The target is the putative monooxygenase YcnE from Trichococcus.

Target sequence: MIVINAEFNIMPEQKQQFLNEISELIQASKQEEGCLSYQLYEAITDENNFVMVEKWENPQAIELHNATSHLQNFAKKVPDYSRDAPKITVSFVKE

Starting binder sequence: DDDDVEVDVEIDGDKVRVDVEVDDVDEYVHQQSFKYNGDYIFISLVLYEEDGKPVLVLFIFYGKKDIRIRYPLSDIDEKVEIEVDLDD

In silico complex, binder last:
């Protein structure tokens, strides 16, 4: 199992648009084969900091995810919401 | 201890160079993003077995461009250098 954490620091004026568009990404991603979890969390102490926690069955599932229109369309828009590049951490969970 | 996969990503002008060293592993994922020219470059490198053979798949998303490079490995001990031109 692969766990991906993607951290976003969102400009306050763009927060609602970010939430609307990432909700579409979440909904579509949950339907993908090999997607075990795809959830967005907001920091309690900093309402502009978010983490997407993704859980994937195997690396091939992630390769297929990268080829989807819903991921590619969202990735192109990230600069509209954030001044910083997302911080991405990949963890392998032994099963 | 050393990682079984080492990934180094470098941007030089309009080129992205990805150096990958695989040491006896058949599954891996590397992702990172960084700011470039007012946009972000998102890089996703995936290693898995297809029909019993290891394959690297590199995705680069930059602006309106998405680039996918599929690189079959001869075995699971290999060093790969991939260079991608962002403007050409």
């Amino acid at each position: 199992m692969i766990v991906i954490n993607a951290e976003f620091n969102i400009m306050p004026e763009q927060k609602q648009q970010f939430l609307n568009e990432i909700s579409e990404l979440i909904q579509a991603s949950k339907q993908e084969e090999g997607c075990l979890s795809y959830q967005l969390y907001e920091a309690i102490t900093d309402e502009n900091n978010f983490v997407m926690v993704e859980k994937w069955e195997n690396p091939q599932a992630i390769e297929l995810h990268n080829a989807t229109s819903h991921l590619q369309n969202f990735a192109k828009k990230v600069p509209d919401y954030s001044r910083d590049a997302p911080k991405i951490t990949v963890s392998f969970v032994k099963e | 201890d050393d990682d079984d996969v080492e990934v180094d990503v470098e941007i030089d002008g309009d080129k992205v160079r990805v150096d990958v060293e695989v040491d006896d592993v058949d599954e891996y994922v590397h992702q990172q993003s960084f700011k470039y020219n007012g946009d972000y470059i998102f890089i996703s490198l995936v290693l898995y077995e297809e029909d019993g053979k290891p394959v690297l798949v590199l995705f680069i998303f930059y602006g309106k461009k998405d680039i996918r490079i599929r690189y079959p490995l001869s075995d699971i001990d290999e060093k790969v250098e991939i260079e991608v031109d962002l403007d050409d």

All structures and binding effects described here are computed, and only experiments could confirm them.

## Design 1: Y40->F

With Y40->F, on the binder's fourth strand, predicted binding is improved. The tyrosine packs against target V78, P79, D84 and A85 and hydrogen bonds to the backbone of S82, R83 and D84. Phenylalanine gives up those bonds but packs along the whole loop from S82 to P86, while keeping V78 and P79. Binder F61 also picks up target L71. The site seems to value a closely fitted ring more than a hydroxyl, which is costly to strip of water. This design becomes the current lead.

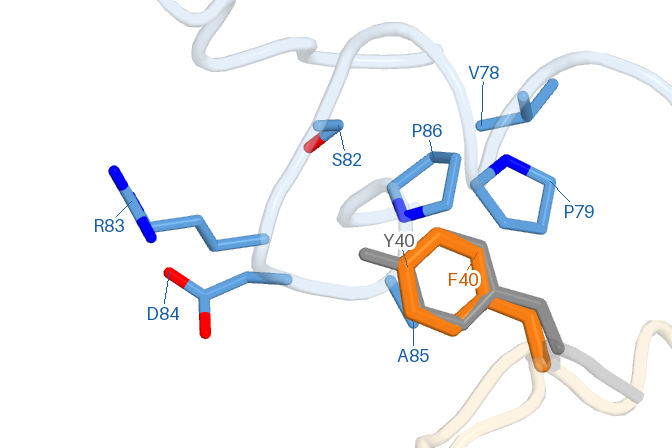
Y40->F with target V78, P79 and S82 through P86, showing the old side chain in gray, the new one in orange and target residues in blue. Dashes in these pictures mark polar contacts in a single prediction; some don't hold up in repeat predictions, and the text doesn't count them.

## Design 2: D66->E

Predicted binding is unchanged by D66->E, on the binder's sixth strand. The aspartate rests against target Q72 and forms a salt bridge with K76. The longer glutamate keeps Q72 but loses the bridge, which suggests that this ion pair contributes little. The substitution is not kept.

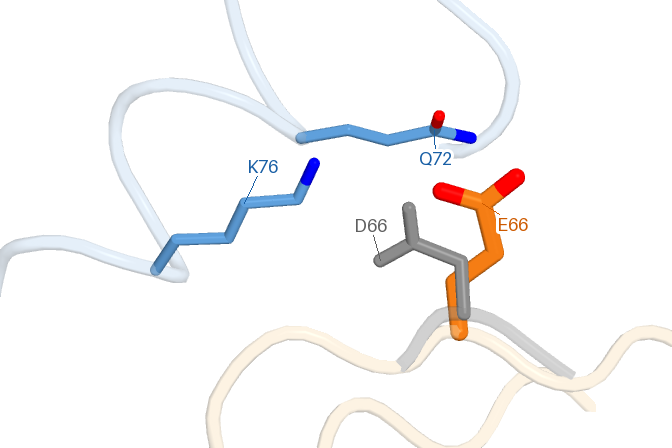
D66->E beside target Q72 and K76.

## Design 3: F34->Q

F34->Q is predicted to be harmless, and the current lead stands. On the binder's third strand, either side chain only grazes target A85, so the ring has little interface to lose. Nearby, binder S33 trades its hydrogen bond to the backbone of target P86 for packing on I88, and binder F40 slips off P86, all without apparent cost.

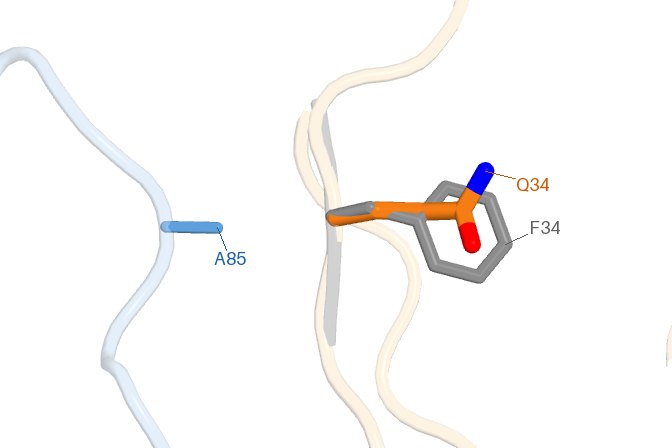
F34->Q next to target A85.

## Design 4: V16->L

V16->L leaves predicted affinity where it was and is set aside. This position on the binder's second strand makes no lasting contact with the target as valine or as leucine, so the extra carbon has nothing there to engage. Binder Y28 loses its packing on target F92, which appears to be dispensable.

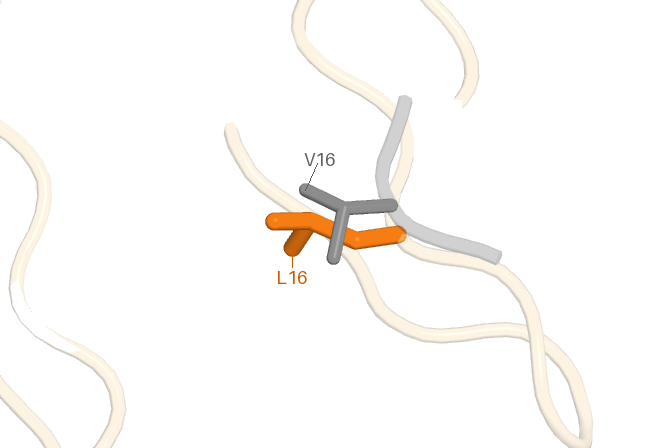
V16->L, with no target residue near enough to draw.

## Design 5: F59->Y

After F59->Y, predicted affinity holds steady. The ring, on the binder's fifth strand, lies against target helix residues E63, N66 and A67. Tyrosine preserves this and adds hydrogen bonds to the side chain and backbone of E63, while binder F61 lets go of target L71. The new bonds may merely replace ones that water would supply. The lead keeps phenylalanine.

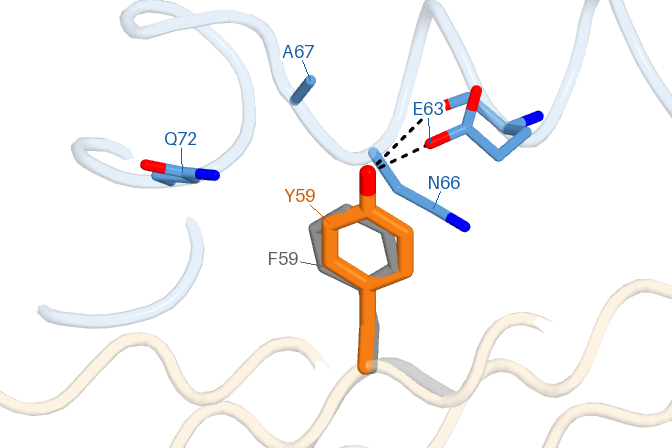
F59->Y among target E63, N66, A67 and Q72.

## Design 6: F42->H

The F42->H design is predicted to bind about as tightly as the current lead and does not replace it. On the binder's fourth strand, phenylalanine packs against target I88, which the smaller, more polar histidine hardly reaches. Binder Q31 now contacts I88 and binder Y48 contacts target P59, while binder S33 loses its bond to the P86 backbone. Q31 may partly cover for the missing ring.

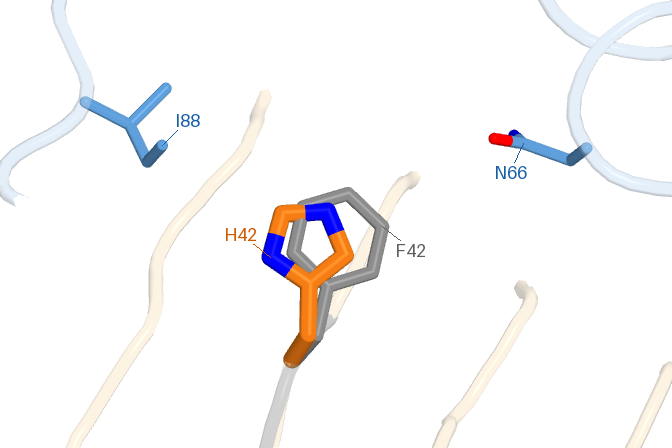
F42->H with target N66 and I88.

## Design 7: D39->R

Reversing a charge with D39->R makes no real difference to predicted binding, so aspartate stays. At this end of the binder's fourth strand it only brushes target P79, and arginine finds no steady partner. Binder S33 exchanges its backbone hydrogen bond for packing on target P86 and I88, and binder F61 leaves target L71. Position 39 probably lies too far out for its charge to matter.

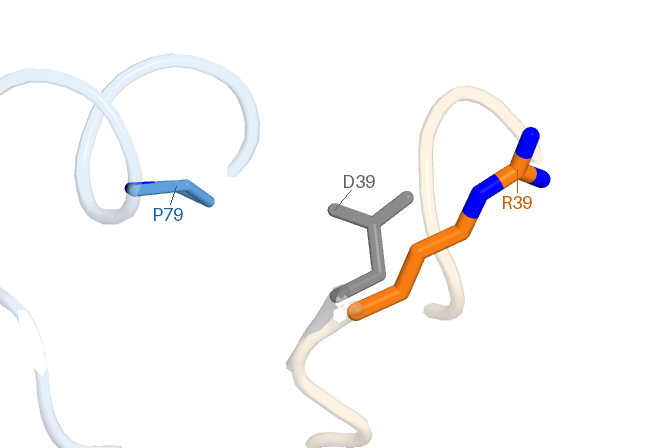
D39->R near target P79.

## Design 8: S44->L

Predicted affinity falls with S44->L. The serine, in the middle of the binder's fourth strand, hydrogen bonds to target N66. Leucine replaces that bond with packing on I62 and N66, and the surroundings readjust: binder Q31 shifts from target V90 to I88, binder F42 reaches A75, binder Y48 reaches P59, and binder F40 loses S82.

A likely reading is that leucine leaves the asparagine's amide without its partner and is bulky enough to disturb how the sheet sits. Added hydrophobic contact does not make up for it, and serine is retained.

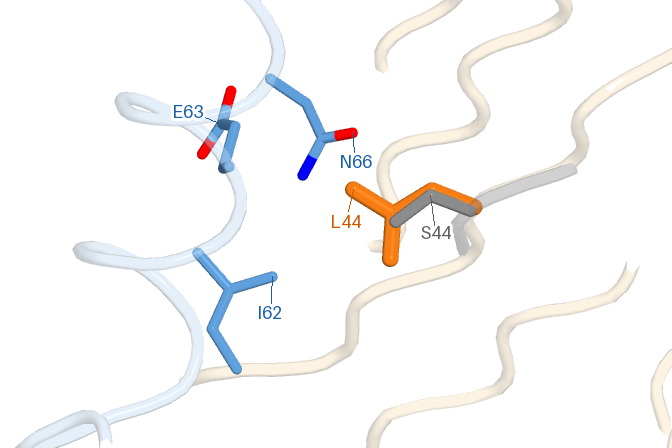
S44->L against target I62, E63 and N66.

## Design 9: Y48->F

Y48->F has a neutral effect on predicted binding. Both rings, at the far end of the binder's fourth strand, pack against target Q60 and E63, and nothing else changes. The ring evidently supplies the contact without help from the hydroxyl. The current lead keeps its tyrosine.

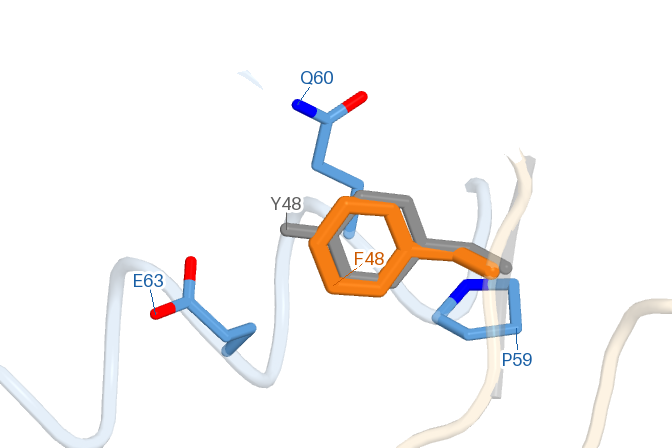
Y48->F alongside target P59, Q60 and E63.

## Design 10: F34->L

Predicted affinity neither rises nor falls with F34->L, which is not carried forward. Leucine skims target A85 just as phenylalanine does, and elsewhere binder Y48 gains a hydrogen bond to target E63. With aromatic, polar and aliphatic residues all faring alike, binder position 34 seems to have little say in the interface.

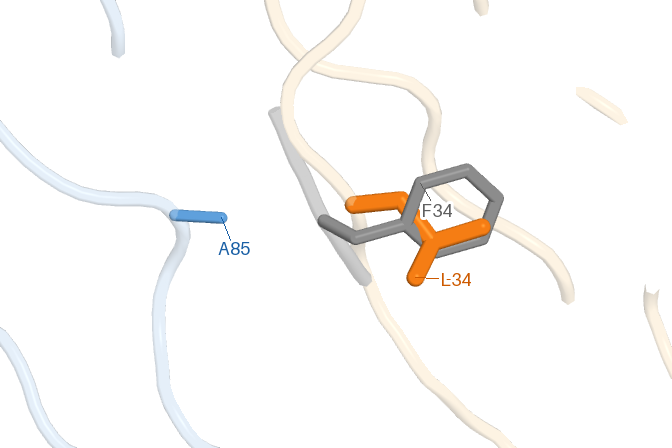
F34->L next to target A85.

## Design 11: R68->E

The charge swap R68->E is predicted to be harmless. Arginine, on the binder's sixth strand, forms a salt bridge with target E63, whereas glutamate puts a negative charge beside it. That would ordinarily be unfavorable, but binder R70 steps in with its own bridge to E63 and plausibly offsets the loss. The current lead is unchanged.

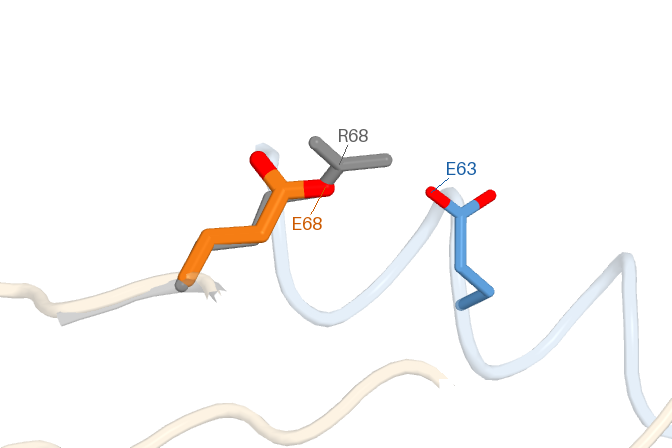
R68->E facing target E63.

## Design 12: R68->K

With R68->K, predicted binding is again level with the current lead. Lysine preserves the salt bridge to target E63, binder R70 joins it, and binder Y48 adds a hydrogen bond to the same glutamate. Since neither removing the bridge from position 68 nor reinforcing it changes the outcome, extra partners for E63 appear to offer little. Arginine stays.

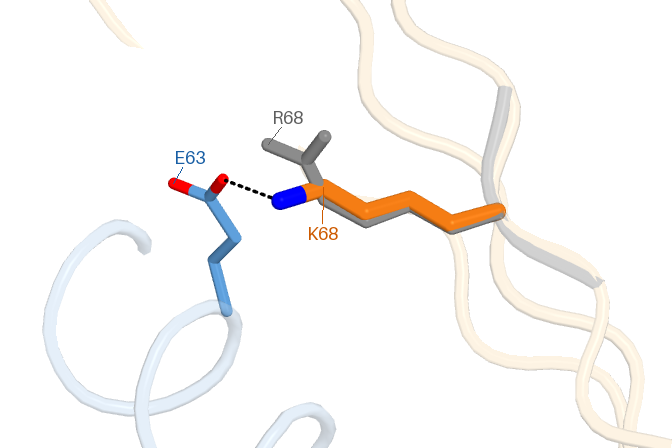
R68->K facing target E63.

## Design 13: S33->R

The S33->R design is predicted to bind much more weakly and is dropped. Serine, on the binder's third strand, hydrogen bonds to the backbone of target P86. Arginine instead lies against P86 and I88, and binder F40 loses contact with target S82.

The missing hydrogen bond is unlikely to be the whole cause, because it also disappears with F34->Q, F42->H and D39->R at no predicted cost. More probably, a long, charged side chain is poorly accommodated in this largely nonpolar spot and unsettles the loop that F40 rests on.

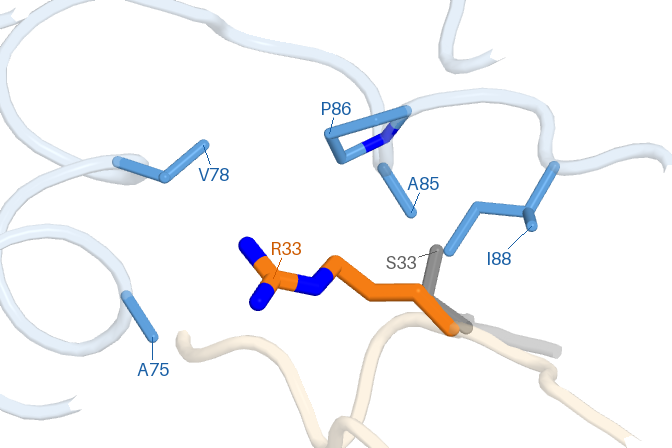
S33->R among target A75, V78, A85, P86 and I88.

## Design 14: V57->H

V57->H does not move predicted affinity, and valine is kept. Either side chain, on the binder's fifth strand, packs against target E63. Elsewhere, binder Y48 gains target P59, binder F61 exchanges L71 for K76, and binder D66 comes off Q72. The position apparently has room for a larger, more polar residue but gains nothing from it.

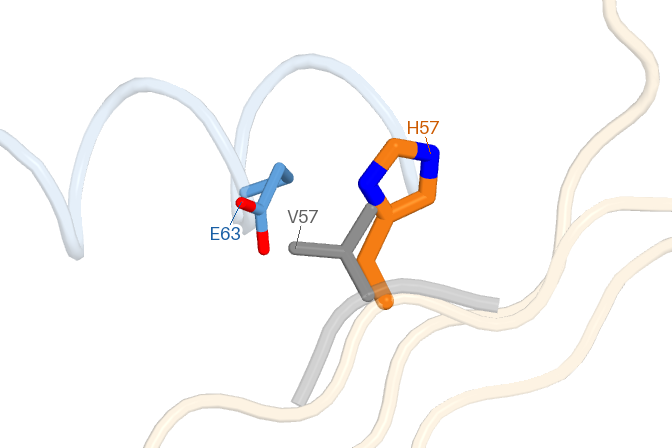
V57->H beside target E63.

## Design 15: L47->I

Predicted affinity increases with L47->I, making this design the current lead. The residue's own contacts do not explain why, since leucine and isoleucine alike only graze target P59. The differences lie elsewhere: binder Y48 packs on P59 and hydrogen bonds to E63, binder Q31 packs on I88, and binder F61 loses L71.

Beta-branched residues favor strand conformations, so isoleucine may steady the fourth strand between the contacting residues V46 and Y48. That is tentative, as each of the gained contacts also turns up in designs with no predicted benefit.

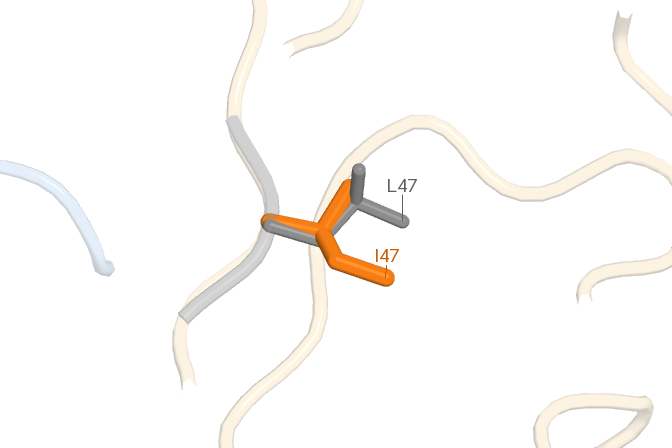
L47->I, with no target residue within drawing range.

## Design 16: V46->P

Against the new lead, V46->P leaves predicted binding unchanged. Valine, on the binder's fourth strand, packs against target P59, I62 and E63, and proline keeps all but I62. Binder V29 also loses target I2 and V90, and binder Q31 loses I88. Proline usually suits a strand poorly, and the thinner contacts do not explain why it is tolerated here. Valine remains.

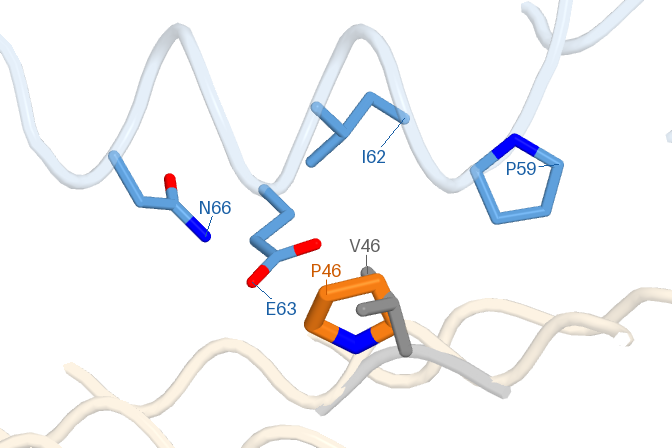
V46->P with target P59, I62, E63 and N66.

## Design 17: D66->V

D66->V is predicted to be neither helpful nor harmful, and is not adopted. Valine maintains the binder's packing on target Q72 but cannot form the salt bridge with K76. This agrees with D66->E: the bridge seems expendable whether or not the binder keeps a negative charge here.

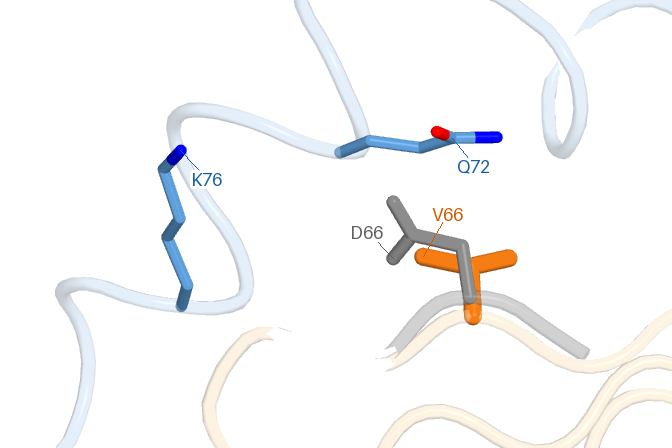
D66->V beside target Q72 and K76.

## Design 18: G63->K

Predicted affinity stays the same with G63->K, so glycine is kept. This binder loop position lies at the very edge of contact with target K76, before and after the substitution. A flexible lysine can presumably turn toward solvent, avoiding repulsion but adding nothing.

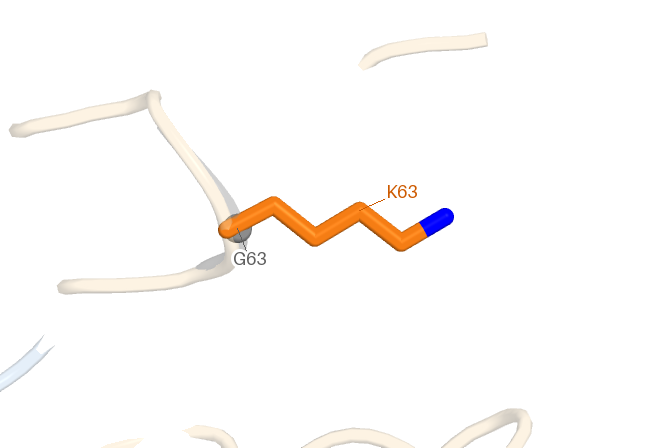
G63->K, with no target residue close enough to show.

## The resulting binder

The best design overall is design 15, which carries Y40->F + L47->I. It is predicted to bind more tightly than the starting binder, and its interface is modelled with confidence.

Final binder sequence: DDDDVEVDVEIDGDKVRVDVEVDDVDEYVHQQSFKYNGDFIFISLVIYEEDGKPVLVLFIFYGKKDIRIRYPLSDIDEKVEIEVDLDD

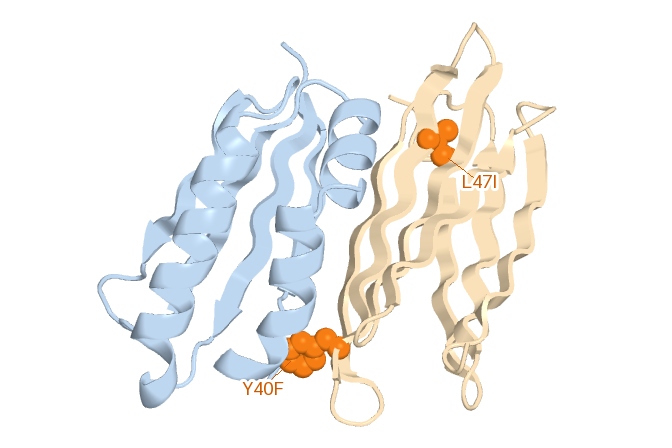
The final complex, with the target in pale blue, the binder in pale orange and the side chains that differ from the start as orange spheres.

## What this target wants from a binder

The predictions favor a sheet that covers the target's helical face from P59 to P79, the S82 to P86 loop, and the strand residues I2, I88, V90 and F92. The clearest preferences are at binder positions 40, 33 and 44. Position 40 does better with phenylalanine than tyrosine, laid against target V78, P79 and the loop. Positions 33 and 44 favor small, polar serines, facing the target's P86 backbone and N66 respectively. Leucine at 44 is predicted to be harmful, and arginine at 33 strongly so, so both are best avoided. At 47, isoleucine is favored over leucine, perhaps because it supports the strand.

Binder V29 and Q31 cover the target's strands, with F42 on I88, while V46, Y48, V57, F59 and F61 lie along the helices. Of these, V29, Q31 and F61 are untested. Positions 48 and 59 accept either phenylalanine or tyrosine, and 42, 46 and 57 each tolerate a quite different residue.

The salt bridges from binder D66 to target K76 and from binder R68 to target E63 can each be given up, though R70 may be covering for the latter. Substitutions at binder positions 16, 34, 39 and 63, which have little or no reach to the target, bring no predicted gain. Overall, the predictions favor close nonpolar packing on the target loop and small side chains at 33 and 44 over additional hydrogen bonds or charges around E63.